# Editing a nanobody against glycine cleavage system H protein

The target is glycine cleavage system H protein: MTTYYTKEHEWLRVDGDVATVGITAHAAEELGEIVFFEVTAQGAIKQGDSAAVVESVKAASDIYAPVNGEVVEANPALADDPSLINSAPEADGWMFTMRLADAAQLDDLLDAEAYKALIG

The starting nanobody, numbered sequentially along its chain: EVQLVESGGGLVQAGGSLGLSCSASGLTVSRNTMGWYRQAPGKQREFVARIFQSGYLSYADTVKGRFTISRDNAKNTVYLQMNSLKPEDTAVYYCSSQRGISPEYWGQGTLVTVSS

Modelled complex:
Amino acid sequence: MTTYYTKEHEWLRVDGDVATVGITAHAAEELGEIVFFEVTAQGAIKQGDSAAVVESVKAASDIYAPVNGEVVEANPALADDPSLINSAPEADGWMFTMRLADAAQLDDLLDAEAYKALIG
Amino acid sequence: EVQLVESGGGLVQAGGSLGLSCSASGLTVSRNTMGWYRQAPGKQREFVARIFQSGYLSYADTVKGRFTISRDNAKNTVYLQMNSLKPEDTAVYYCSSQRGISPEYWGQGTLVTVSS
């Protein structure tokens, strides 16, 4: 199981041909208290397309697909408690799962060291 | 190079309607979260409405049910239809665009005055 990162502060945790996607603790801190979350994509998505939306008390953002693939499942816990994204952004606050279309696209993403360097 | 140009502002009586337009150049409205904000004299700029890249819509509580944001991707234009206008809607209205968590680009603004 390998974790990748985007410059838009998404993480992607890959296990075989299925991946779990969320936002980093850094992004969750920048957004502040999250009050709304919804996966807006169904089925096929392309790298960089909006897959979900998140709103906090002070900000809002699209959540972008890290790679091409297909959305499989939205985290049902976030419907009841979107603040899980704040309290456990890289654990129970995962946003959606997706099936990868092209594993070669993972080579375009950041590893943990490169992401740590990005956020300083 | 990025330019957002608002139009459609003016004077309108309370209860009336007004449509605003925002023409974009240097960016593609369908690939950005586009928004409308407003600023009354002496007050902070406040969120009005937003259309996400996905097409999802978000509104400030104070305008929900009265204002509608939309976009025309072929014309690269964003709209704000304002109905049931109130004097407290008087402000300069700004179009915005963002890909991150906050607006990066702003228009020059268009004044909307709602008389009682």

Every structure and outcome here is a computed prediction, and none rests on a binding measurement.

## Round 1: R31T and I101F

What happens with threonine in CDR1 and an aromatic ring in CDR3?

Prediction: The pair comes out ahead and becomes the baseline. Binder position 31 makes no steady contact either way. Ile101 rests against the target's Glu30 and Leu31, whereas Phe101 reaches His9, Ala27 and Leu31, a largely nonpolar patch that plausibly suits a ring. The gain, which belongs to both edits together, comes despite lost contacts with the target's Thr40, Ala60 and Tyr64.

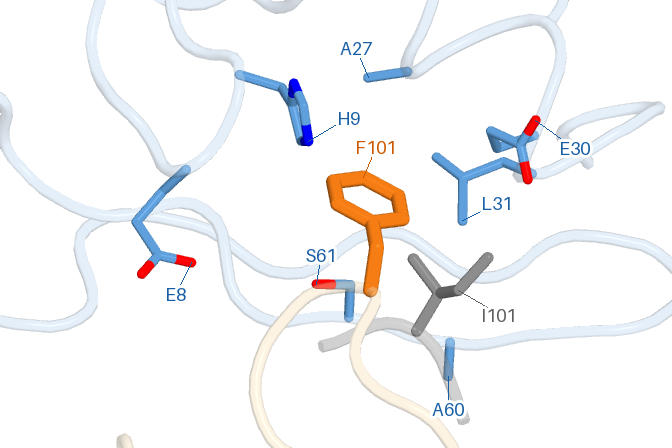
I101F near the target's His9, Ala27, Glu30 and Leu31, with the old side chain gray, the new one orange and target residues blue. Each close-up shows one of several predicted models, with close polar atoms joined by dashes; only those that persist from model to model count as bonds in the text.

## Round 2: Y56R

How does arginine compare with tyrosine at this CDR2 position?

Prediction: It comes out behind, so the baseline stays. Tyr56 lies against the target's Phe36, Thr40 and Val53. Arginine keeps Phe36 and Val53 and adds a salt bridge to Glu38, while the binder's Ser54 takes over at Thr40. In this setting, the charge pair apparently does not repay the loss of the ring.

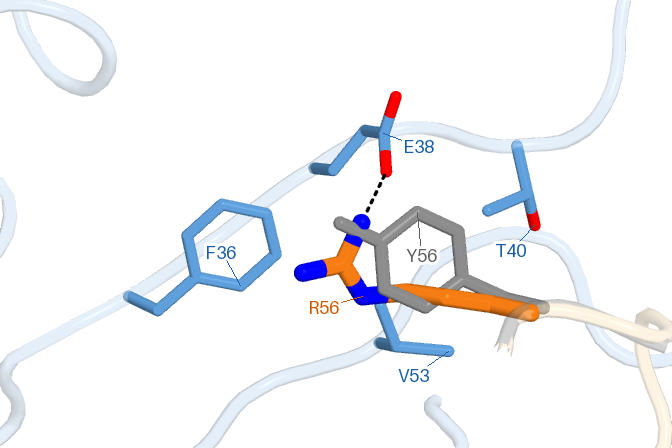
Y56R beside the target's Phe36, Glu38, Thr40 and Val53.

## Round 3: S58V and F101Y

What if CDR2 gives up a hydroxyl and CDR3 gains one?

Prediction: This design falls far behind, with no reliable placement on the target. Valine cannot make Ser58's hydrogen bond to the target's Glu55, and tyrosine brings a polar tip to the patch around Ala27 and Leu31. Either could be responsible, and neither is kept.

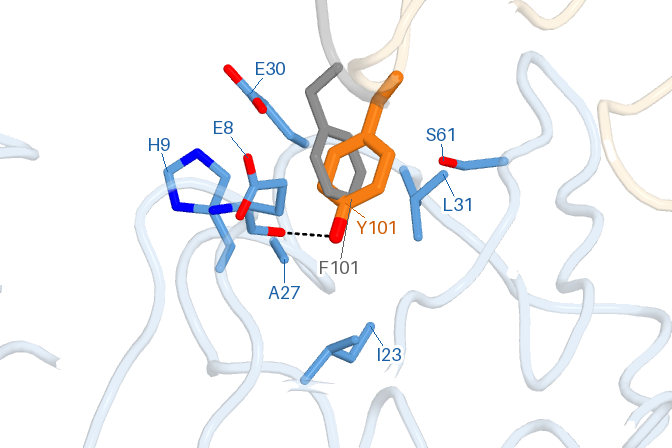
F101Y with the target's His9, Ile23, Ala27 and Leu31.

## Round 4: F52H and G100M

How do histidine in CDR2 and methionine in CDR3 fare?

Prediction: They come out behind, and the binding pose is uncertain. Phe52 nestles among the target's Val53, Glu55, Ala60, Ser61 and Asp62, where histidine would offer a smaller, more polar ring. Gly100 only grazes the target's Ala60, Ser61 and Tyr64, but may leave little room for a long side chain.

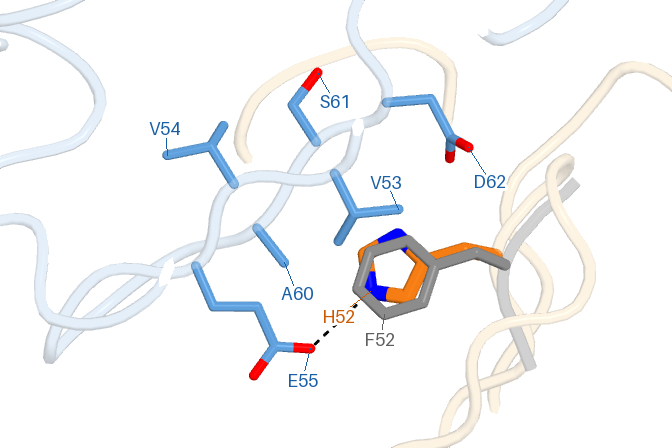
F52H among the target's Val53, Glu55, Ala60, Ser61 and Asp62.

## Round 5: F52H, S58D and R99N

What about histidine at 52 alongside aspartate at 58 and asparagine at 99?

Prediction: The trio lands far behind, without a dependable pose. Besides changing the Phe52 ring, it puts a negative charge where Ser58 bonds to the target's Glu55, which probably invites repulsion. It also shortens CDR3's Arg99, which leans on the target's Tyr64.

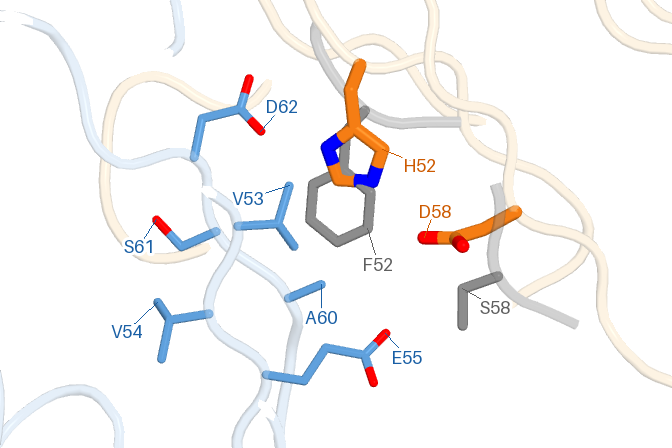
F52H and S58D near the target's Val53, Glu55, Ala60 and Asp62.

## Round 6: R50K, S58T and R99K

What do three chemically conservative swaps do?

Prediction: Together they come out far behind, and no convincing complex forms. CDR2's Arg50 makes a salt bridge with the target's Glu55 and touches Ala60. Lysine keeps the charge at 50 and 99 but lacks arginine's flat, hydrogen-bonding head, while threonine adds a branch beside the hydroxyl at 58. Shape may matter as much as charge here.

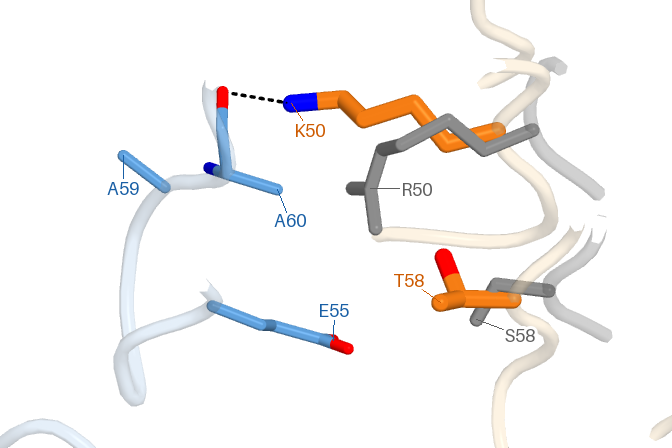
R50K and S58T beside the target's Glu55, Ala59 and Ala60.

## Round 7: S54A

What does removing this CDR2 hydroxyl change?

Prediction: The design comes out about level, and the edit is not adopted. Ser54 only brushes the target. Ala54 settles against the target's Thr40 and hydrogen-bonds to Asp62 through its own backbone, but the binder's Tyr56 loses touch with Thr40. These changes may simply offset each other.

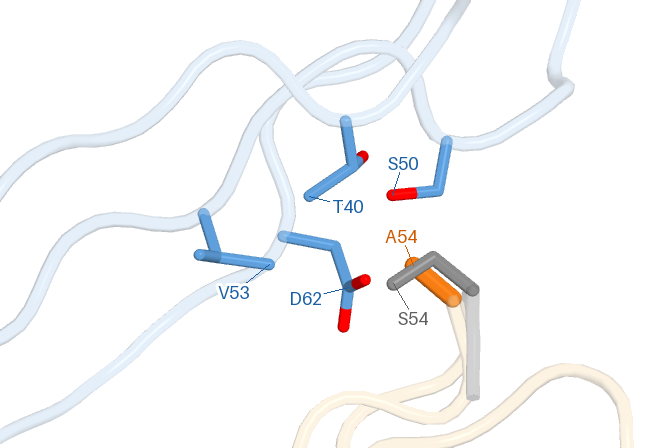
S54A with the target's Thr40, Ser50, Val53 and Asp62.

## Round 8: F52W

How does a larger ring fare at position 52?

Prediction: Tryptophan comes out far behind and leaves the pose unresolved. As a lone edit, it shows that this position is sensitive. The site between the target's Val53 and Ala60 to Asp62 seems closely matched to phenylalanine, and a double ring may not fit.

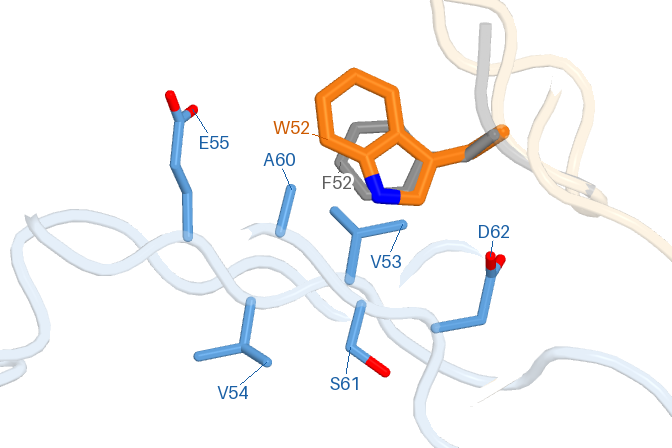
F52W among the target's Val53, Glu55, Ala60, Ser61 and Asp62.

## Round 9: T33D

What happens when aspartate replaces this CDR1 threonine?

Prediction: The design drops far behind, with no trustworthy pose. Thr33 hydrogen-bonds to the target's Asp62. Aspartate removes the donor hydroxyl and would set two negative charges side by side, a likely explanation for the loss.

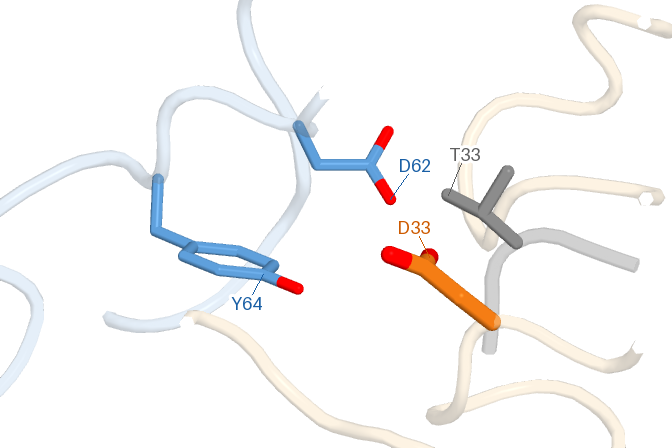
T33D near the target's Asp62 and Tyr64.

## Round 10: F52W, Y56K and G100A

What if tryptophan at 52 comes with lysine at 56 and alanine at 100?

Prediction: Again the result is far behind, with no settled pose. Lysine replaces the ring lying on the target's Phe36 and Val53, and alanine adds a methyl near Ala60. Since F52W alone is enough for a large loss, little can be concluded about its companions.

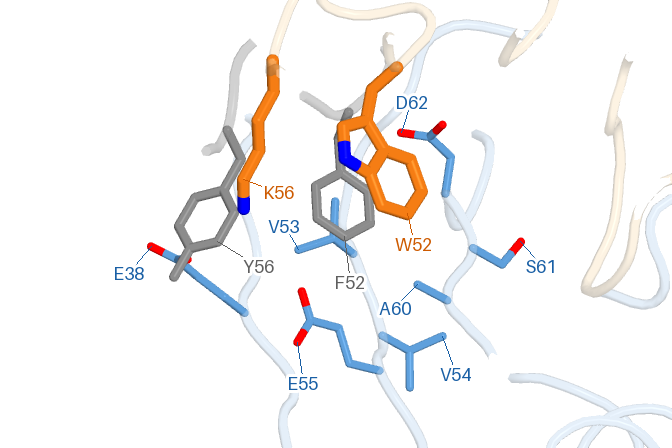
F52W and Y56K near the target's Glu38, Val53, Glu55 and Asp62.

## Round 11: F52V, S58Y and R99L

How does the binder respond to a smaller residue at 52, a larger one at 58 and a neutral one at 99?

Prediction: It comes out far behind and cannot be placed with confidence. Valine would cover less of Phe52's site, tyrosine would move the hydroxyl that meets the target's Glu55, and leucine changes the contact with Tyr64. Their separate costs are unknown.

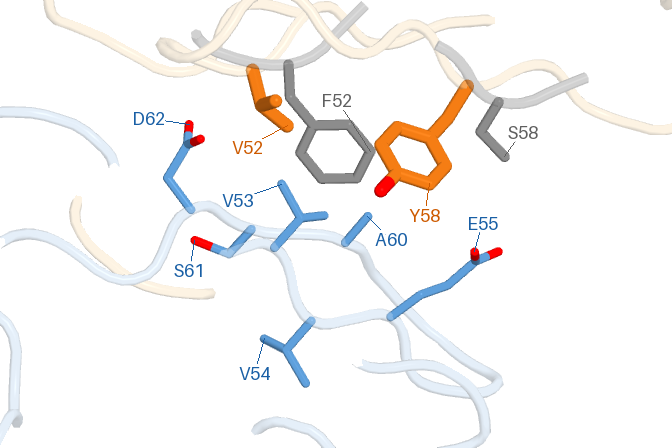
F52V and S58Y with the target's Val53, Glu55, Ala60 and Asp62.

## Round 12: Q53A, S54A and Y56R

What do two alanines and an arginine do together in CDR2?

Prediction: They come out far ahead, and all three enter the baseline. Ala53 gives up glutamine's contact with the target's Ser50 and lies against Asp62, keeping its backbone hydrogen bond there. Ala54 adds another backbone bond to Asp62 and touches Thr40. Arg56 still rests on the target's Phe36 and now forms salt bridges with both Glu38 and Glu55. The backbone of the binder's Thr31 also gains a hydrogen bond to the target's Tyr64.

Alone, Y56R came out behind and S54A level. The small side chains may let the loop sit where arginine can reach both glutamates, though Q53A is never tested by itself.

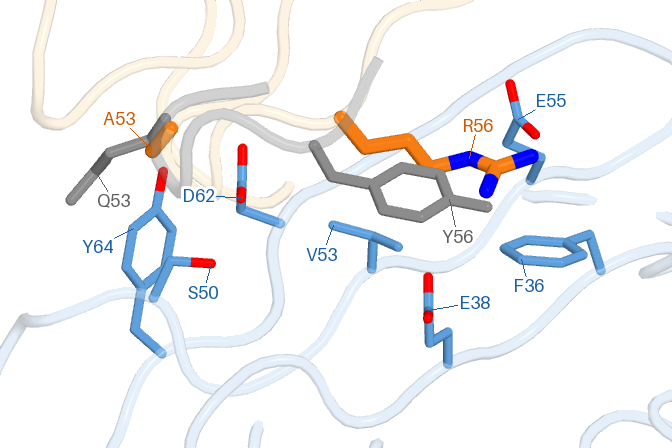
Y56R and Q53A with the target's Phe36, Glu38, Ser50, Glu55 and Asp62.

## Round 13: S102G

What does glycine do at this CDR3 position?

Prediction: It comes out ahead and joins the baseline. Neither serine nor glycine holds a steady contact with the target, so contacts do not explain the gain. Extra backbone freedom next to the binder's Phe101 is one possibility.

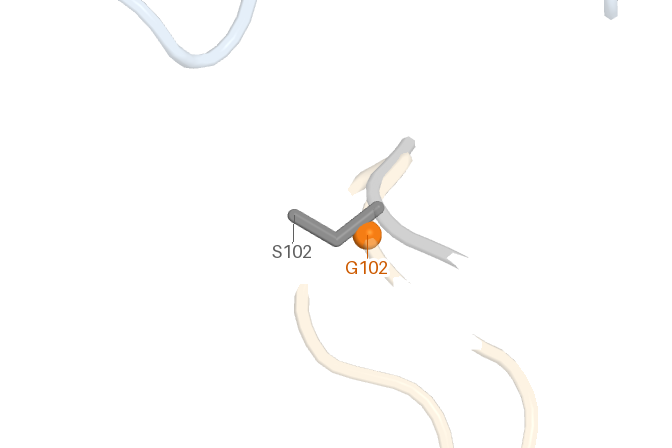
S102G, with no target residue close enough to be drawn.

## Round 14: R99L and F101Y

How do leucine and tyrosine fare in the current CDR3?

Prediction: The pair finishes far behind. In this baseline, Arg99 rests on the target's Tyr64 and hydrogen-bonds to the Gly48 backbone, and leucine does neither. Tyr101 keeps all of Phe101's partners (the target's His9, Ile23, Ala27, Leu31, Ser61 and Ile63) and adds Glu8. Losing arginine's contacts is the visible cost, but a partly buried hydroxyl could contribute too.

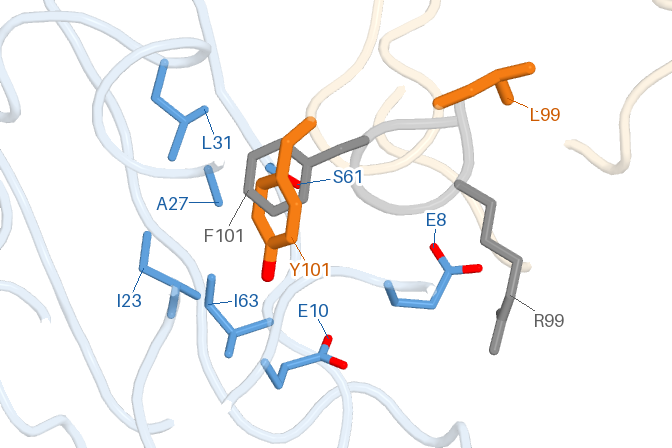
F101Y and R99L with the target's Glu8, Ile23, Ala27, Leu31 and Ile63.

## Round 15: T33G, A53Q and R56Y

What if position 33 becomes glycine while 53 and 56 return to their starting residues?

Prediction: This combination comes out far behind. Gly33 loses threonine's hydrogen bonds to the side chain and backbone of the target's Asp62. Gln53 returns to the target's Ser50, and Tyr56 regains Val53 but forfeits the salt bridges to Glu38 and Glu55. The backbone bond to the target's Tyr64 shifts from the binder's Thr31 to Gly100. The lost bonds to acidic residues probably explain the decline.

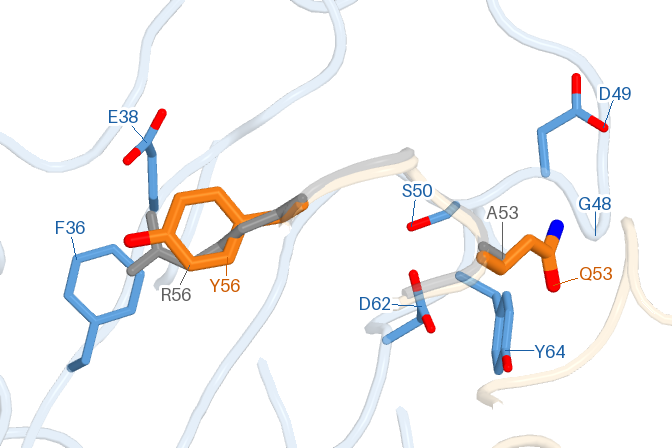
R56Y and A53Q near the target's Phe36, Glu38, Ser50 and Asp62.

## Round 16: N32Y and R50K

What happens with tyrosine in CDR1 and lysine at position 50?

Prediction: The design ends up far behind, lacking a credible pose. Asn32 only skims the target's Asp62 and Tyr64, so a ring might crowd them, while lysine may not reproduce Arg50's grip on Glu55. Both designs containing R50K fare poorly, but neither isolates it.

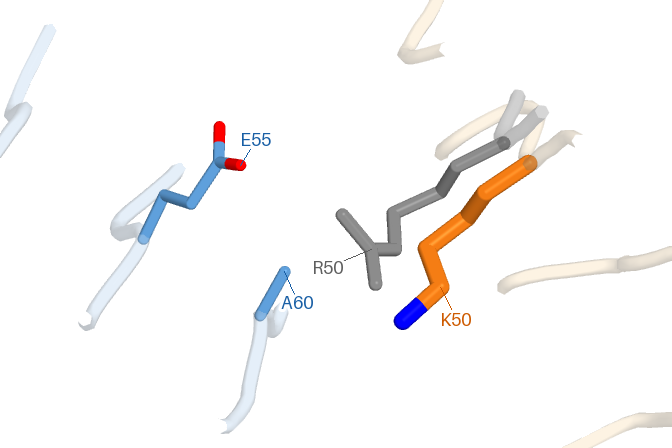
R50K beside the target's Glu55 and Ala60.

## What this target wants from a binder

The best design is the baseline from round 13, carrying R31T, Q53A, S54A, Y56R, I101F and S102G. It comes out far ahead of the start, with a confidently predicted interface.

Its sequence: EVQLVESGGGLVQAGGSLGLSCSASGLTVSTNTMGWYRQAPGKQREFVARIFAAGRLSYADTVKGRFTISRDNAKNTVYLQMNSLKPEDTAVYYCSSQRGFGPEYWGQGTLVTVSS

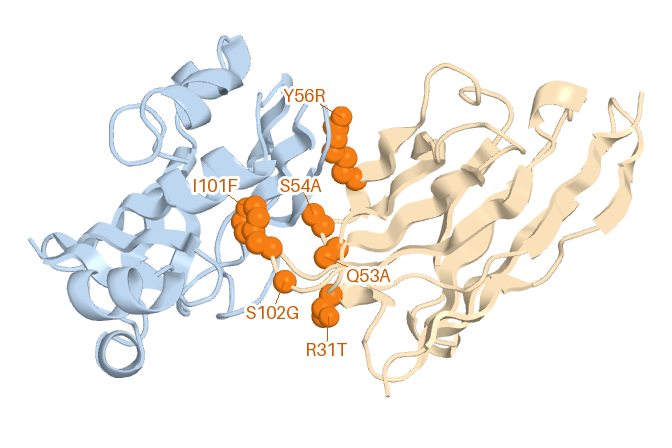
The final complex, with the target pale blue, the binder pale orange and side chains that differ from the start as orange spheres.

The predictions favor positive charges and hydrogen-bond donors facing the target's acidic residues. The binder's Arg50, Arg56 and Ser58 converge on Glu55, and Arg56 also reaches Glu38, an arrangement favored with alanines at 53 and 54. The target's Asp62 is met by Thr33 and the backbones of those alanines.

They also favor two phenylalanines: Phe52 between the target's Val53 and Ala60, and Phe101 on the patch around Ile23, Ala27, Leu31 and Ile63. Elsewhere in CDR3, the preferred design has Arg99 against the target's Tyr64, Gly100 bonding through its backbone to the target's Ser61, and glycine at 102.

The clearest things to avoid are aspartate at binder position 33 and tryptophan at 52, each a large predicted loss by itself. Other replacements at 52, and any tried at 50, 58, 99 or 100, also come out behind, as does tyrosine at 101, though always in combination with other edits.